# Exploring a nanobody's interface with arsenate reductase

The target is a bacterial arsenate reductase: MKRYLLWHNPRCSKSREALALLAGRGIEAEIVDYLGQPPSPARLRELLRKLGGDPRALVRFKEDEAKALGLKPDDERSPAGWADLLAEHPRLIERPVLEHGDRAVIGRPPEKLLELL

The starting nanobody, numbered sequentially along its chain: EVQLVESGGGLVQPGGSLRLSCAASGFTINKYLMAWYRQAPGKGRELVAGIGFSGETFYADSVKGRFTISRDNAKNTLYLQMNSLRPEDTAVYYCAAIPIGRSLGGGSAIYWGQGTLVTVSS

Every structure and every effect on binding described here is a model's prediction, not a measurement.

## Mutant 1

Replacing I with T at position 110 ranks far lower than the starting nanobody, our initial reference. In CDR3, I110 rests against the target's A23; with threonine, the model finds no reliable binding arrangement. A smaller, more polar side chain probably covers alanine's methyl group poorly.

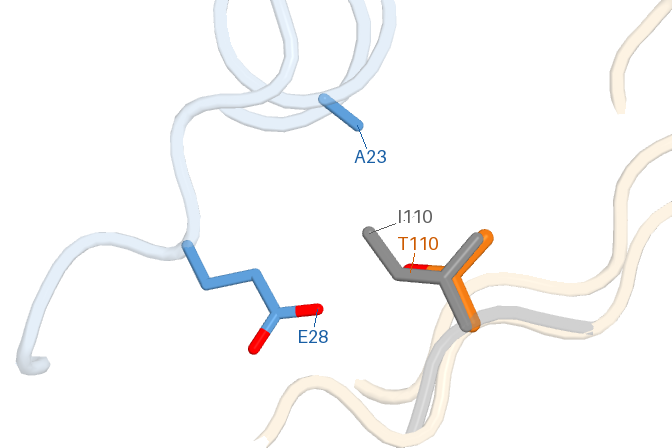
I to T at position 110, with the old side chain in gray, the new in orange, and target residues A23 and E28 in blue. These views use one predicted model apiece and draw its polar contacts as dashes; only those that persist from model to model count as bonds in the text.

## Mutant 2

With G to I at position 52 and I to V at position 98, the nanobody is predicted to bind much more weakly. G52 in CDR2 grazes target R16, while I98 in CDR3 lies against target L19, A20 and A23. The mutant cannot be placed confidently, perhaps because isoleucine crowds R16, valine leaves a gap, or both.

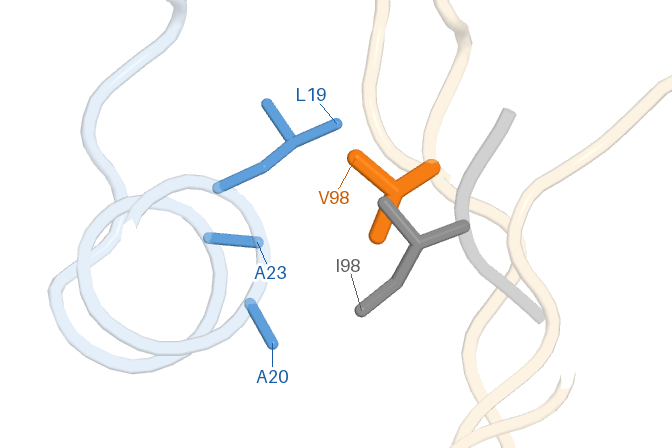
I to V at position 98, beside target L19, A20 and A23.

## Mutant 3

S to T at position 108 scores about level with the reference and is not kept. Neither side chain at this CDR3 site steadily touches the target. The nanobody's E56 loses its hydrogen bond and packing with target S13, suggesting that these contribute little.

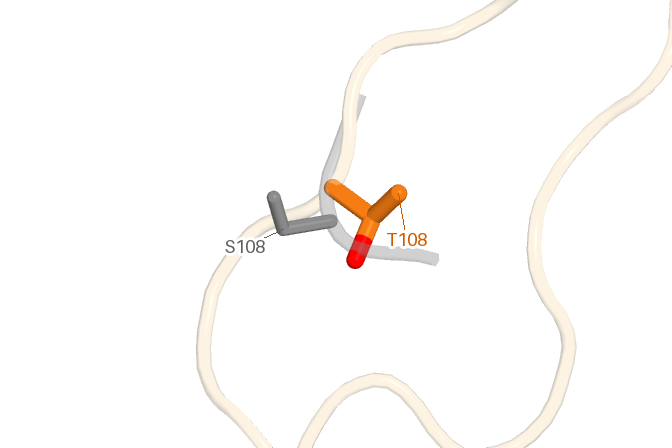
S to T at position 108, with no target residue close enough to draw.

## Mutant 4

S to N at position 103 leaves predicted binding essentially unchanged, so the reference stays. This CDR3 residue makes no lasting target contact in either form, which may explain why one small polar group serves as well as another.

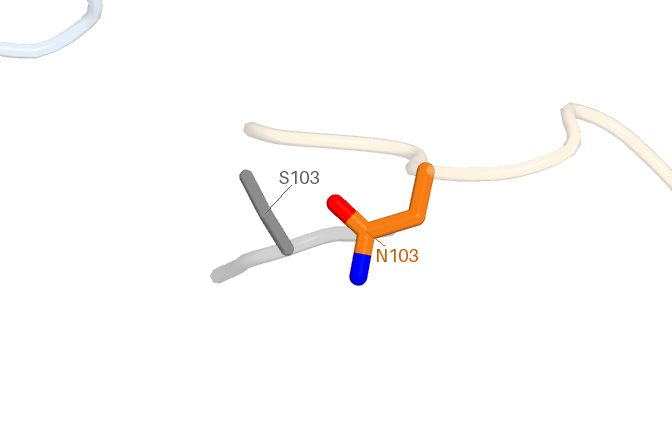
S to N at position 103, with no target residue within drawing range.

## Mutant 5

Together, L to F at position 33 and I to T at position 110 are predicted to destabilize the complex greatly. L33 in CDR1 leans on target R16, and I110 on target A23; the mutant has no dependable placement. Threonine alone is damaging in mutant 1, so phenylalanine's share is unknown.

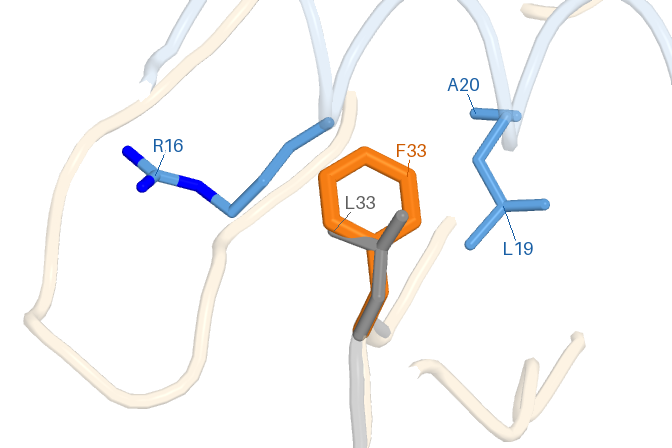
L to F at position 33, near target R16, L19 and A20.

## Mutant 6

F to N at position 58 plus I to D at position 98 scores far below the reference. The ring of F58, in CDR2, spans target R16, E17 and A20, and the nanobody's I98 also covers that alanine. Docking becomes uncertain, plausibly because short polar or charged groups are costly to bury there.

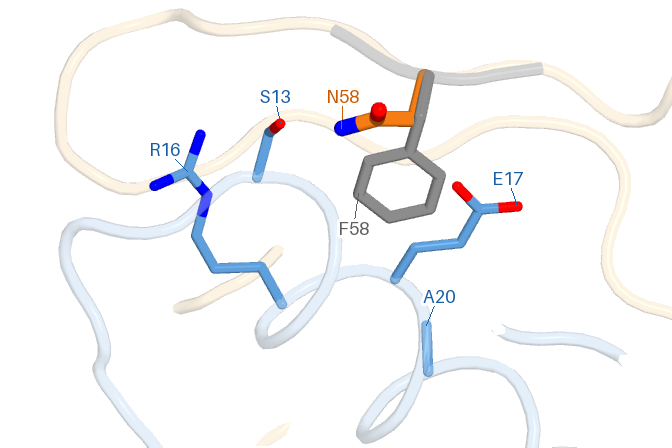
F to N at position 58, with target S13, R16, E17 and A20.

## Mutant 7

F to Y at position 58 makes the nanobody much less likely to bind, by the model. Tyrosine adds only a hydroxyl, yet the fit over target R16, E17 and A20 gives way to an uncertain arrangement. The site may lack room or a hydrogen-bond partner for that group.

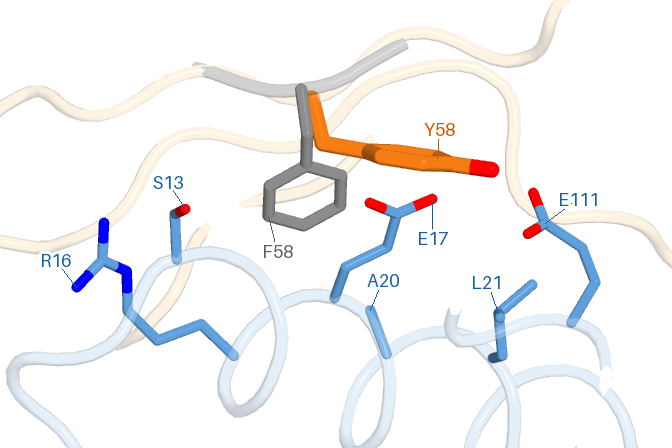
F to Y at position 58, among target residues including E17, A20, L21 and E111.

## Mutant 8

Combining F to L at position 58 with L to G at position 104 ranks far lower, and no convincing complex emerges. Leucine is hydrophobic but may not match the ring's flat coverage of the target helix. Glycine also removes a CDR3 side chain that brushes target P10, so either replacement could matter.

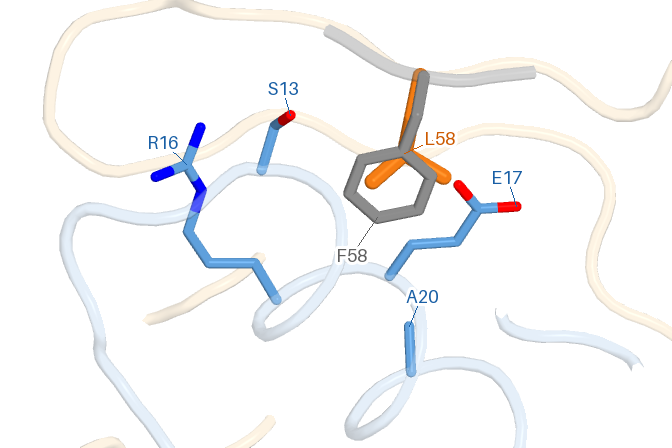
F to L at position 58, facing target S13, R16, E17 and A20.

## Mutant 9

For F to P at position 58 with L to M at position 104, the model predicts much weaker binding and no settled orientation. Proline removes the ring from target R16, E17 and A20 and may distort the nanobody's strand. Methionine's effect, where leucine only skims target P10, cannot be separated.

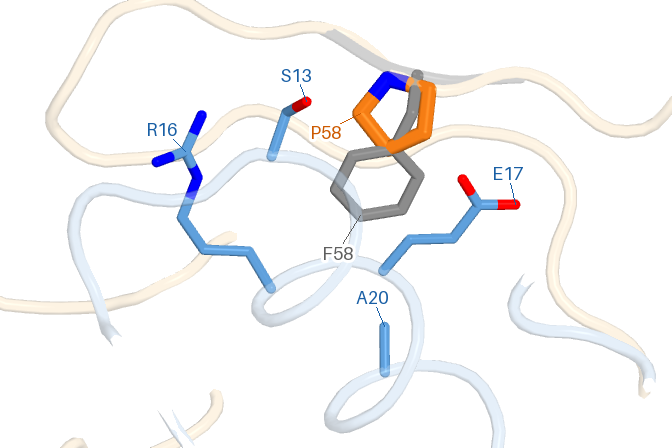
F to P at position 58, alongside target S13, R16, E17 and A20.

## Mutant 10

F to R at position 58 is predicted to destabilize the complex severely. Arginine could in principle pair with target E17, but the model offers no trustworthy arrangement. Losing the ring while bringing positive charge near target R16 is a plausible cause.

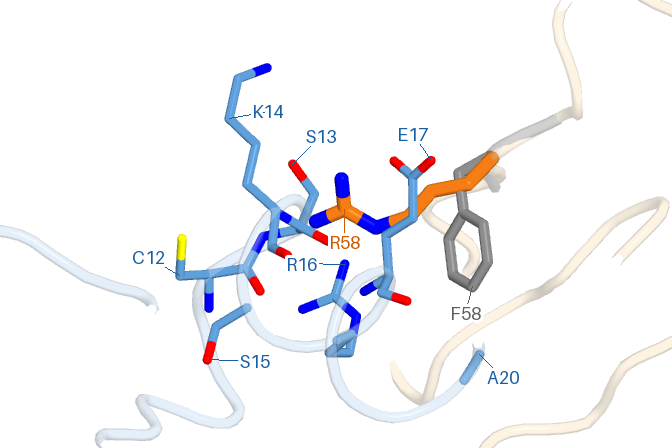
F to R at position 58, with target C12 through E17 and A20.

## Mutant 11

The mutant carrying I to Q at position 98 and I to M at position 110 scores far below the reference. The isoleucines together cover target L19, A20 and A23, and without them placement is unreliable. Their compact, branched shapes may suit this nonpolar patch better than flexible chains, particularly polar glutamine.

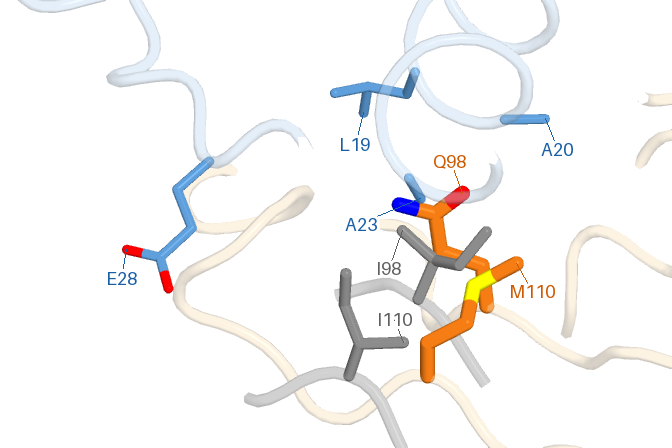
I to Q at position 98 and I to M at position 110, with target L19, A20, A23 and E28.

## Mutant 12

With L to M at position 33, the nanobody is predicted to bind more weakly, though the drop is milder than the preceding ones. Leucine's contact with target R16 gives way to an uncertain fit. Methionine may preserve useful hydrophobicity while missing leucine's shape.

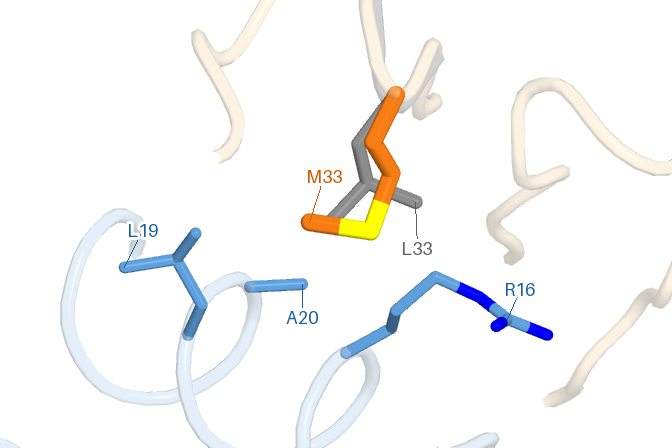
L to M at position 33, beside target R16, L19 and A20.

## Mutant 13

L to W at position 33 ranks far lower. Where leucine fits against target R16, the bulky indole probably crowds the helix, and the model cannot dock the nanobody with confidence.

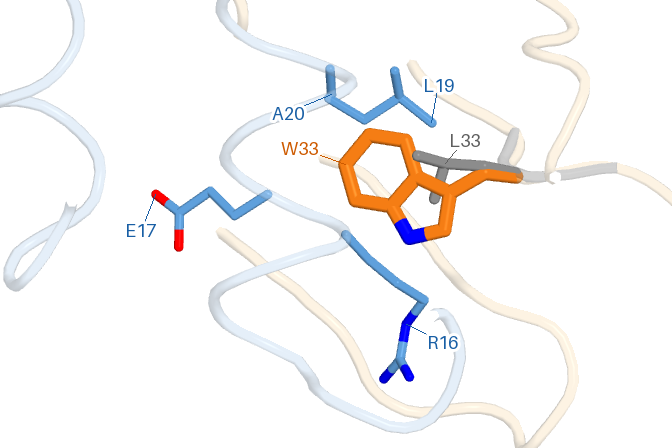
L to W at position 33, near target R16, E17, L19 and A20.

## Mutant 14

L to Q at position 33 and F to G at position 58 make binding far less likely, by the model. Both original side chains press on target R16. Making one polar and deleting the other probably dismantles that packing, and no credible complex remains.

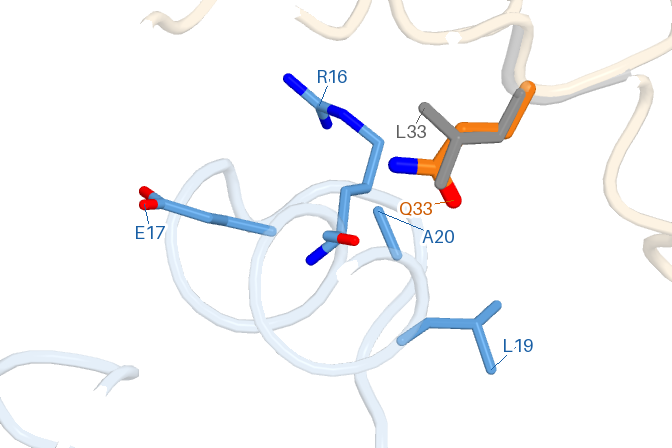
L to Q at position 33, with target R16, E17, L19 and A20.

## Mutant 15

G to S at position 101 scores above the reference, and this mutant takes its place. Neither residue holds a steady target contact, and the nanobody's E56 loses its hydrogen bond and packing with target S13, so contacts do not explain the gain. Serine might restrict CDR3's flexibility.

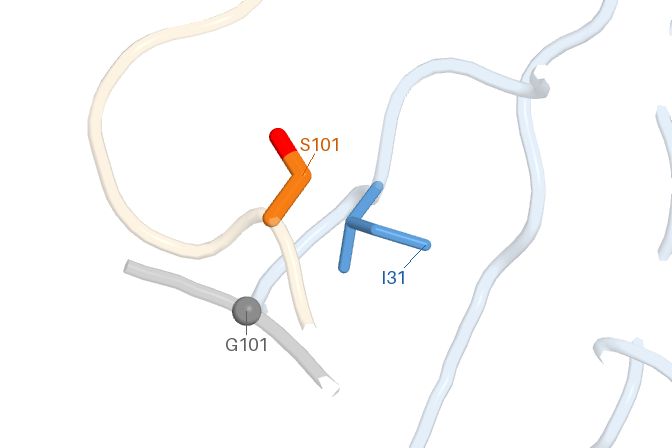
G to S at position 101, with target I31.

## Mutant 16

K to R at position 31, paired with S to G at position 101, ranks lower than the new reference, so S101 stays. Neither nanobody position steadily engages the target, before or after. Undoing the previous gain could account for the decline, leaving the CDR1 arginine's effect unresolved.

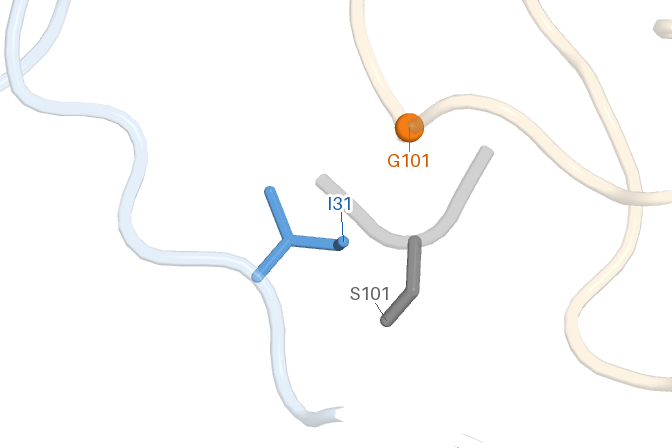
S to G at position 101, with target I31.

## Mutant 17

With S to D at position 54 and G to L at position 107, the nanobody is predicted to bind much more tightly and becomes the reference. S54 in CDR2 has no steady target partner, whereas D54 forms a salt bridge with target R16. Position 107 in CDR3 makes no lasting contact either way. Elsewhere, packing is lost between nanobody L33 and target L19, and between nanobody E56 and target R16. The charge pairing is an appealing explanation, but leucine could influence the loop's shape, and neither replacement is tested alone.

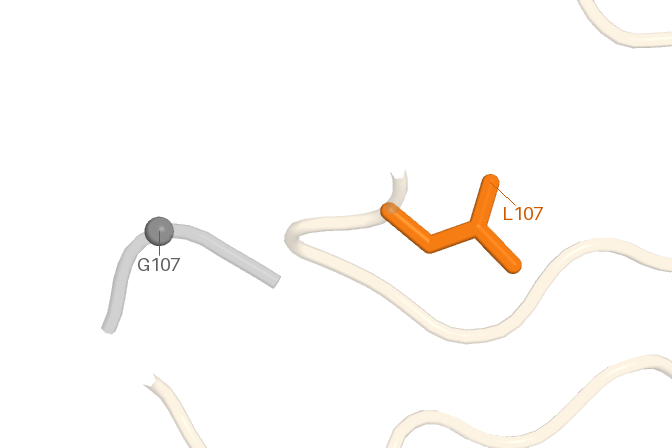
G to L at position 107, with no target residue near enough to show.

## Mutant 18

F to V at position 58 scores far below the reference and is discarded. Valine still touches target E17 but no longer reaches R16 or A20, and the nanobody's Y37 also loses its packing on A20. Nanobody E56 regains its hydrogen bond to target S13, apparently too little to offset the missing ring.

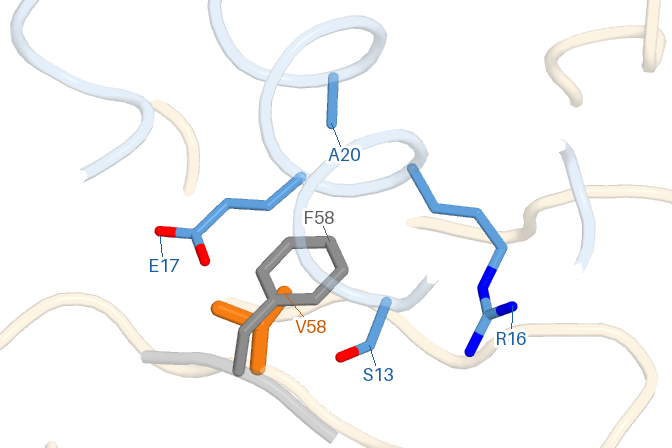
F to V at position 58, beside target S13, R16, E17 and A20.

## What this target wants from a binder

The best design is mutant 17, which ranks far higher than the start. It carries S to D at position 54, G to S at position 101 and G to L at position 107.

Its sequence is: EVQLVESGGGLVQPGGSLRLSCAASGFTINKYLMAWYRQAPGKGRELVAGIGFDGETFYADSVKGRFTISRDNAKNTLYLQMNSLRPEDTAVYYCAAIPISRSLGGLSAIYWGQGTLVTVSS

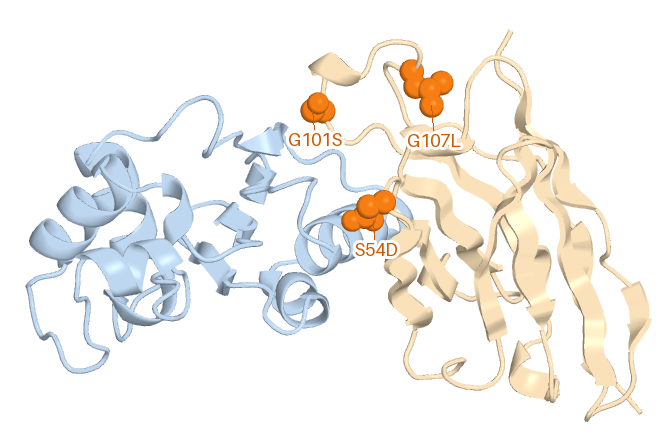
The whole final complex, with the target in pale blue, the nanobody in pale orange, and side chains that differ from the start as orange spheres.

The predictions favor closely fitted, mostly hydrophobic side chains along the target helix from R16 to G24. In the confidently modelled final complex, the nanobody's F58 covers target R16, E17 and A20, while its L33 packs against R16 and its D54 supplies the opposite charge. From CDR3, I98 meets target L19 and A20, I100 meets target P10 and L19, and I110 meets target A23.

The framework contributes too. Its Y37 hydrogen-bonds to the backbone of target A20 and lies against A20 and G24, its L47 covers target A20 and L21, and its W112 touches target A23. Nanobody D61 sits near target E111, a possible repulsion that remains untested.

Overall, the model favors keeping phenylalanine at 58, leucine at 33 and isoleucine at 110. Isoleucine also looks preferable at 98, although it is only ever replaced alongside another residue. Shrinking, enlarging or adding polarity to these side chains is best avoided, since even conservative replacements score lower. The predicted gains come from leaving this core intact and changing its surroundings, with serine at 101 and with aspartate at 54 alongside leucine at 107.